Engineer: The target is diphosphoinositol-polyphosphate diphosphatase from Oomycota, possibly a single domain of it.

Target sequence: MSSYEKTLIPPLNFSMVDAGVYRSGYPNKKNHSFLRQLGLRSILYLCHQPLRADNLLFFQENGIQIFHCPIDGNKEPFIGIDPEAMAGALRHLLDPSNHPILVHCTKGTHRTGCVIGCYRKIQYWSLTSIIDEYCRFAGPRMRLLDQQFIEFFS
Starting nanobody, numbered sequentially from its first residue: QVQLQESGGGLVQAGGSLRLSCAASGRTSSLNIIGWFRQAPGKEREFVTAINWGNDNTNYADSVKGRFTISRDNAKNTAYLQMNSLKPEDTAVYYCAGFAFRAGSPTYIYVYWGQGTQVTVSS

Every structure and binding effect discussed here is computed from structural models; none has been measured.

Engineer: Trial 1 is T107S. What does Thr107 do in the template?

Analyst: It sits in the binder's CDR3 loop, where its backbone hydrogen-bonds with the backbone of target Ile66, on a strand. The mutation is predicted to impair binding. The variant's modelled pose is too uncertain to read contacts from, so the cause stays open. The starting design remains the template.

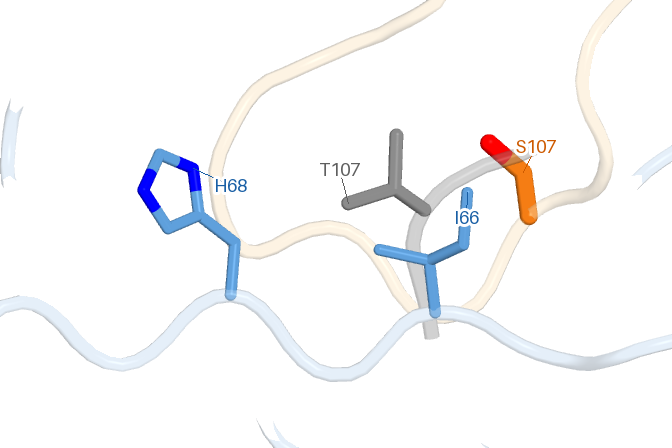
T107S, with the variant laid onto the earlier pose near target Ile66 and His68; old side chain gray, new one orange, target residues blue. In every panel, a dashed line is a polar contact in that particular model; only those that persist from model to model count as bonds in the text.

Engineer: Trial 2 combines F99V + T107F + I109M, all in CDR3. What is being replaced?

Analyst: Phe99 packs against target Ala53, Leu56 and Leu57, on a helix. Thr107 makes the Ile66 backbone bond, and Ile109 packs on target Leu56, Gln60 and Ile66. The predicted effect is negative, and the template stays. No reliable pose emerges. Valine offers less surface than phenylalanine, which may contribute, but the three changes can't be separated.

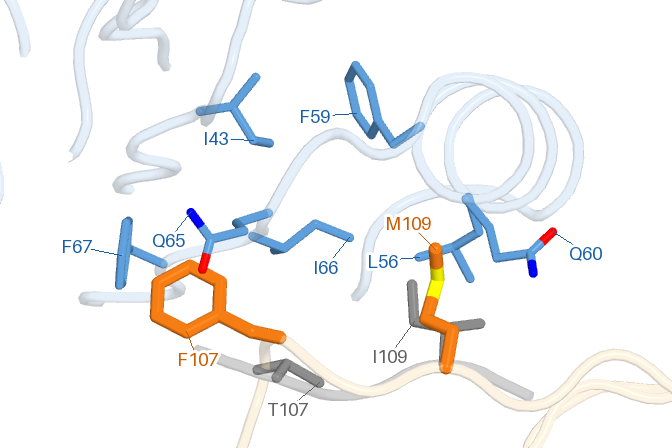
I109M and T107F, laid onto the earlier pose, with target residues including Leu56, Phe59, Gln60, Ile66 and Phe67.

Engineer: Trial 3 is S105I. What does the serine contribute?

Analyst: Ser105, also in CDR3, hydrogen-bonds to target His92. The modelled interaction gets weaker with isoleucine, so the mutation isn't kept. The new pose can't be trusted in detail, but a plausible reason is that isoleucine's hydrocarbon side chain can't replace serine's hydrogen bond.

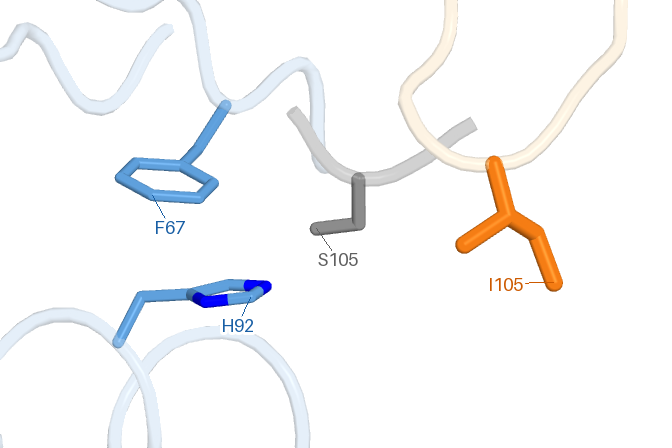
S105I, laid onto the earlier pose, with target Phe67 and His92.

Engineer: Trial 4 is Y108R. Does Tyr108 touch the target?

Analyst: Not steadily, in this template. Even so, predicted binding is reduced, and the tyrosine stays. With no dependable pose for Arg108 and no clear contact beforehand, the contacts don't explain the result.

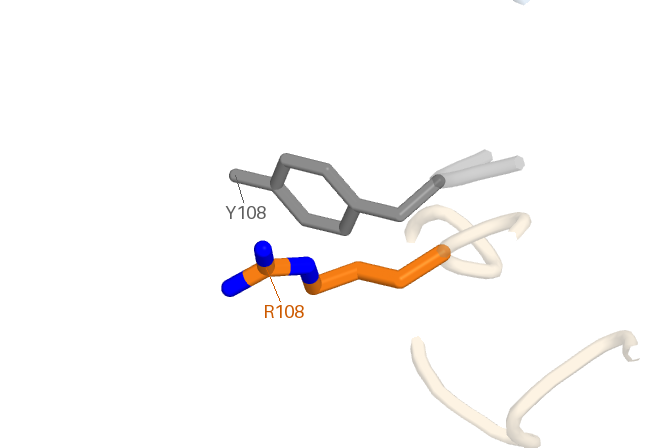
Y108R, laid onto the earlier pose, with no target residue close enough to be drawn.

Engineer: Trial 5 is I109W, this time with nothing else changed. What surrounds Ile109?

Analyst: Target Leu56, Gln60 and Ile66, a largely hydrophobic setting. Tryptophan is disfavored by the calculation, and the template is unchanged. Its contacts can't be read confidently. Tryptophan is hydrophobic too, so its much greater bulk is the likelier problem.

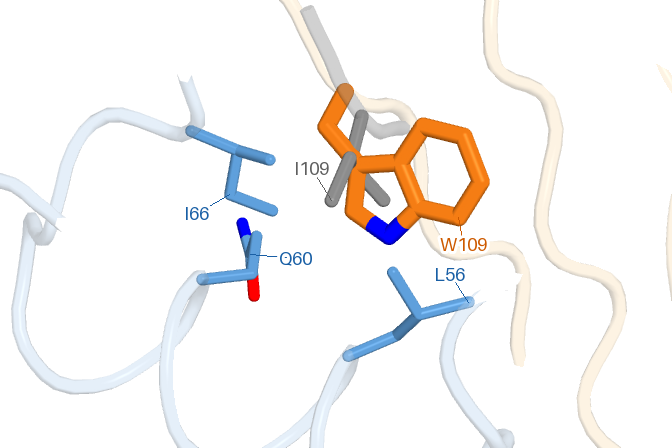
I109W, laid onto the earlier pose, with target Leu56, Gln60 and Ile66.

Engineer: Trial 6 joins F101Y + A103I + S105G. What do those three CDR3 residues do beforehand?

Analyst: Phe101 and Ala103 have no steady target contact, while Ser105 holds its hydrogen bond to target His92. Together, the mutations are predicted to improve binding, and the triple variant becomes the template. The Tyr101 side chain now hydrogen-bonds to the backbone of target Leu51 and packs on Leu56 and His68. Ile103 packs on target His68 and Pro70. Gly105 only grazes Ile66 and Phe67, but neighboring Gly104 gains a backbone bond with His68. The new contacts may outweigh the lost serine bond, though the share due to each mutation is unknown.

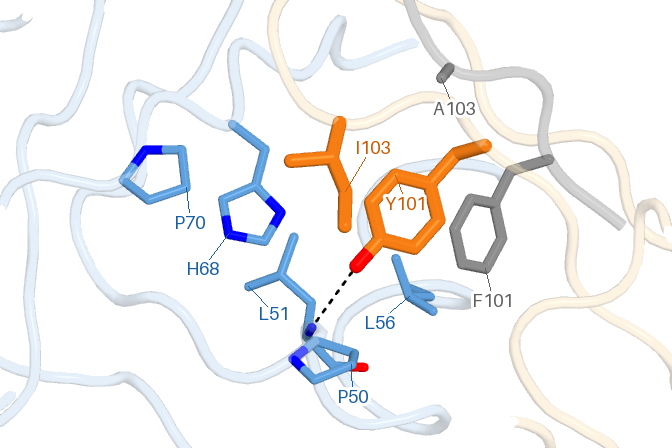
F101Y and A103I, with target Pro50, Leu51, Leu56, His68 and Pro70.

Engineer: Trial 7 is G104P, at the residue that has just gained that backbone bond. What happens?

Analyst: The predicted effect is strongly negative, and Gly104 is retained. The model no longer places this residue confidently. Proline restricts the backbone and can't form every hydrogen bond that glycine can, so loss of the link to target His68 is a reasonable inference.

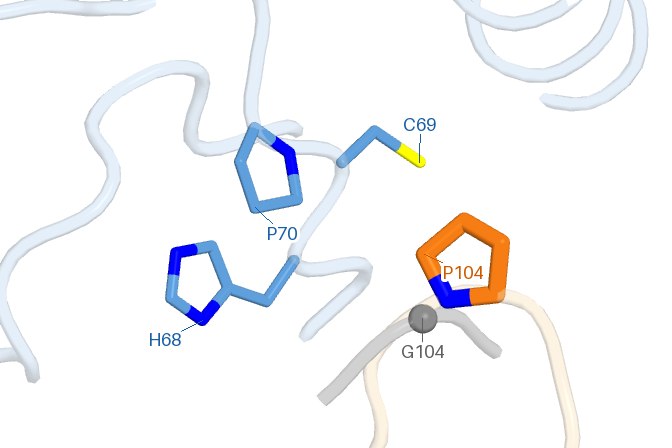
G104P, with target His68, Cys69 and Pro70.

Engineer: Trial 8 is I109P. What does Ile109 touch in the current template?

Analyst: Target Leu56, Phe59, Gln60 and Ile66. Proline at this position is favored by the calculation, and the template takes it up. Pro109 keeps the contacts with Phe59, Gln60 and Ile66 but gives up Leu56. Elsewhere, Ile33 in CDR1 packs on target Arg52, and Tyr101 adds packing on Leu51 and Ile66. Proline's compact, nonpolar ring may suit this patch, with the added contacts helping.

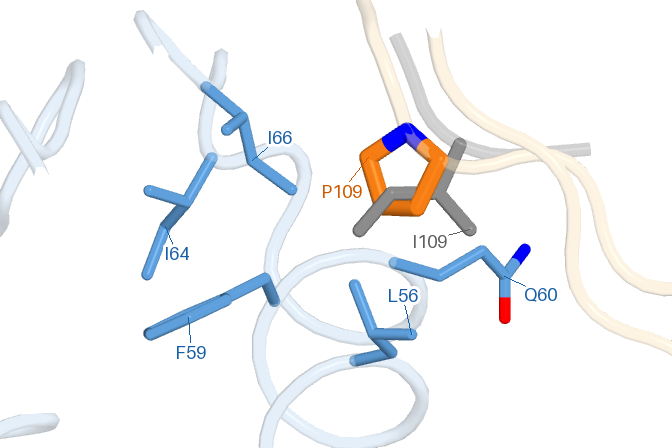
I109P, with target Leu56, Phe59, Gln60, Ile64 and Ile66.

Engineer: Trial 9 brings back T107S, now in the altered template. What is at stake?

Analyst: Again, the backbone bond between Thr107 and target Ile66. This time predicted binding is improved, and Ser107 enters the template. The bond persists, while neighboring Pro106 loses its packing on target Gln65. Nothing in the contacts accounts for the gain. The reversal from trial 1 does suggest that the effect depends on the surrounding CDR3 sequence.

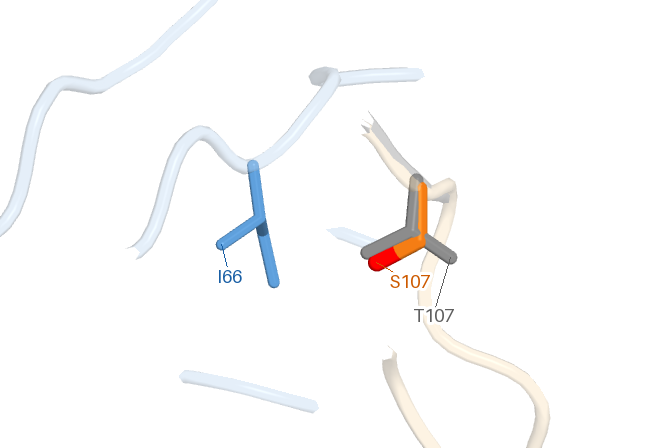
T107S, with target Ile66.

Engineer: Trial 10 pairs S107R + P109A. What do the old residues provide?

Analyst: Ser107 provides the backbone bond with target Ile66; Pro109 packs on Phe59, Gln60 and Ile66. The pair is predicted to impair binding severely and is dropped. Arg107 keeps the backbone bond and even packs on target Gln65, but Ala109 barely reaches Leu56, Gln60 and Ile66, and Tyr101 loses Ile66. Alanine's smaller side chain may leave too little packing, though the arginine could also be to blame.

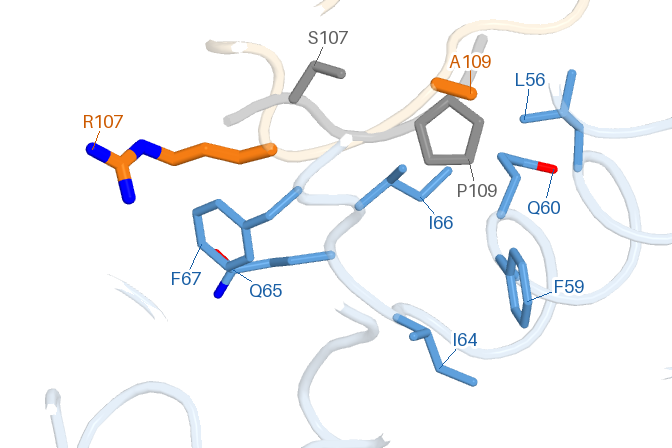
P109A and S107R, with target residues including Leu56, Phe59, Gln60, Gln65 and Ile66.

Engineer: Trial 11 is P109I, restoring the original residue while the rest of the template stays. What can it change?

Analyst: The proline's packing on target Phe59, Gln60 and Ile66. Predicted binding is essentially unchanged, so Pro109 stays. Isoleucine keeps those three contacts and adds Leu56, but Tyr101 loses Leu51 and Tyr108 loses Gly63. Those gains and losses may roughly cancel.

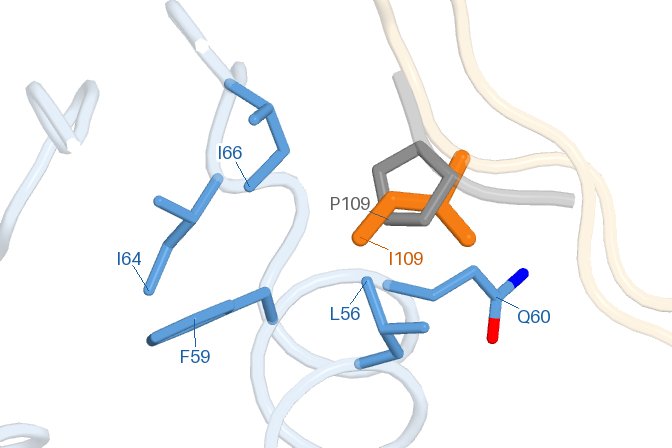
P109I, with target Leu56, Phe59, Gln60, Ile64 and Ile66.

Engineer: Trial 12 combines N59H + F99M + Y108V. Which contacts are exposed to change?

Analyst: Asn59, in CDR2, packs on target Arg52. Phe99 packs on Ala53, Leu56 and Leu57. Tyr108, which now does reach the target, packs on Gly63, Ile64 and Gln65. The modelled interaction gets much weaker, and none of the three is adopted. The pose is unreliable. Losing two aromatic side chains at once may matter, but the trial can't assign the damage.

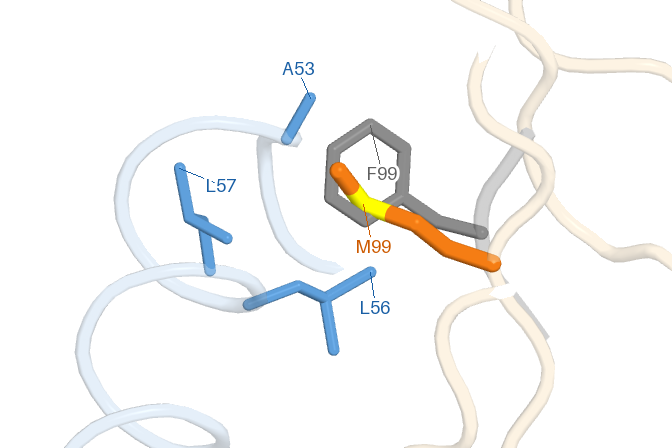
F99M, with target Ala53, Leu56 and Leu57.

Engineer: Trial 13 is Y110T. What does Tyr110 touch?

Analyst: Nothing steady on the target, although it lies in CDR3. Threonine is nevertheless predicted to improve binding, and it joins the template. Thr110 makes no steady contact either, and Asn52 of the binder loses its packing on target Pro50. The contacts offer no explanation.

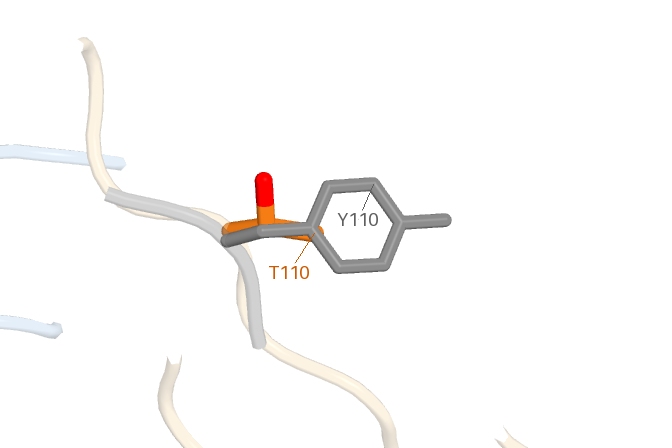
Y110T, with no target residue close enough to be drawn.

Engineer: Trial 14 is P106V + S107F. What are the starting contacts?

Analyst: Pro106 packs on target Phe67, and Ser107 makes the backbone bond with Ile66. The predicted effect is positive, so both mutations are carried forward. Val106 packs on target Gln65 as well as Phe67. Phe107 keeps the backbone bond and adds side-chain packing on Ile66. Asn59, Tyr101 and Ile103 also gain contacts with Arg52, Pro50 and Pro50 respectively, while Tyr101 gives up its bond to Leu51 and its packing on Ile66. Greater hydrophobic contact along the strand is a likely reason, with credit shared between the two mutations.

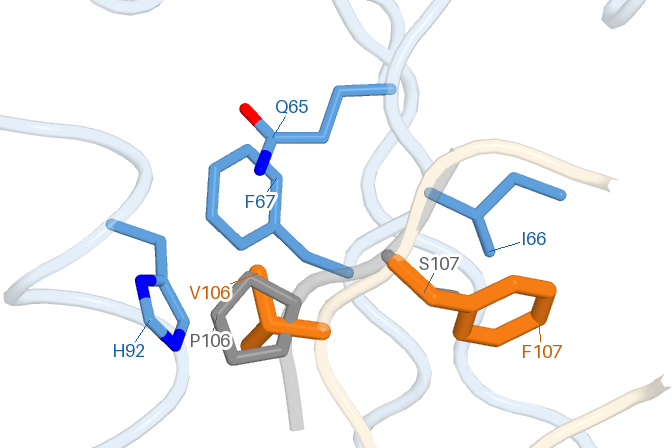
P106V and S107F, with target Gln65, Ile66, Phe67 and His92.

Engineer: Trial 15 is Y108N. What would asparagine replace?

Analyst: A tyrosine packing on target Gly63, Ile64 and Gln65. Predicted binding is reduced, and Tyr108 remains. Asn108 retains only Gln65, and Pro109 loses Leu56. Asparagine is smaller and lacks the aromatic ring, which probably costs packing.

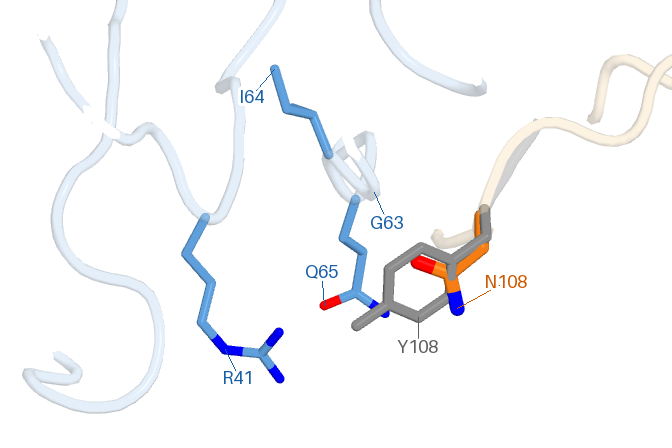
Y108N, with target Arg41, Gly63, Ile64 and Gln65.

Engineer: Trial 16 is I33A + F107L. What do these positions do?

Analyst: Ile33 makes only slight contact with target Pro50, Leu51, Ala53 and Leu56. Phe107 supplies both the backbone bond and the packing on Ile66. The calculation strongly disfavors the pair, and the template stands. No trustworthy pose shows which contacts survive. Both replacements are smaller, so lost hydrophobic surface is a possible cause, but the two effects remain entangled.

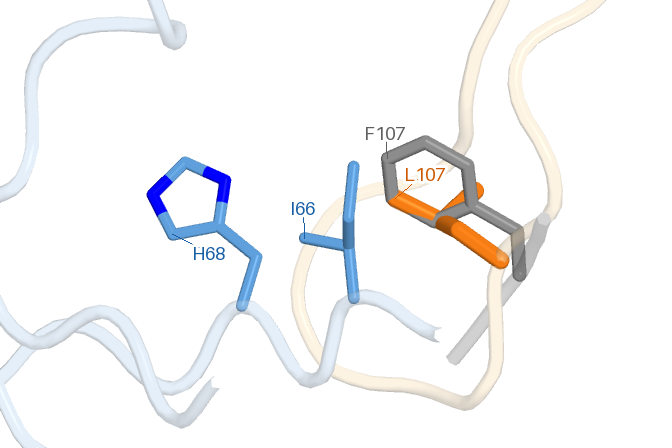
F107L, with target Ile66 and His68.

Engineer: Which design is the overall best?

Analyst: The one from trial 14, predicted to bind far better than the starting nanobody, with a confidently modelled interface. It carries F101Y, A103I, S105G, P106V, T107F, I109P and Y110T.

Final sequence: QVQLQESGGGLVQAGGSLRLSCAASGRTSSLNIIGWFRQAPGKEREFVTAINWGNDNTNYADSVKGRFTISRDNAKNTAYLQMNSLKPEDTAVYYCAGFAYRIGGVFYPTVYWGQGTQVTVSS

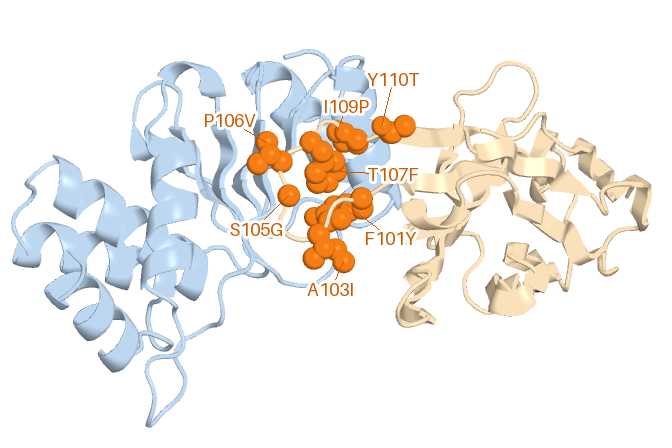
The whole final complex, with the target pale blue, the binder pale orange and the side chains that differ from the start shown as orange spheres.

Engineer: What does this target want from a binder?

Analyst: The predictions favor a CDR3 that combines hydrophobic packing with backbone hydrogen bonds along the target strand. Gly104 and Gly105 bond to target His68, and residue 107 bonds to Ile66. Proline at 104 is best avoided. Glycine at 105 appears only in a successful combination, while isoleucine there fares worse than the original serine.

Around that strand, Tyr101 and Ile103 cover target residues such as Pro50 and His68, and Val106 packs on Gln65 and Phe67. These choices also arrive in combinations, so their separate values are unknown. At 107, phenylalanine does well beside Val106 but not in trial 2, and serine's effect changes with the template. Keeping the backbone bond isn't sufficient, as the arginine pair shows.

At 109, the predictions favor a mid-sized hydrophobic residue: proline and isoleucine score alike in the later template, whereas tryptophan alone does worse. Alanine fails only alongside another mutation, so doubt remains there. Tyr108 is worth keeping, since arginine and asparagine each reduce predicted binding. Phe99 looks valuable against the helix at Ala53, Leu56 and Leu57, but its replacements were tried only in groups. Framework residues Phe37 and Trp113 also pack on Leu57, and Phe47 on Asp54; none of them is tested. Finally, Y110T is a reminder that a residue without target contact can still shift the prediction.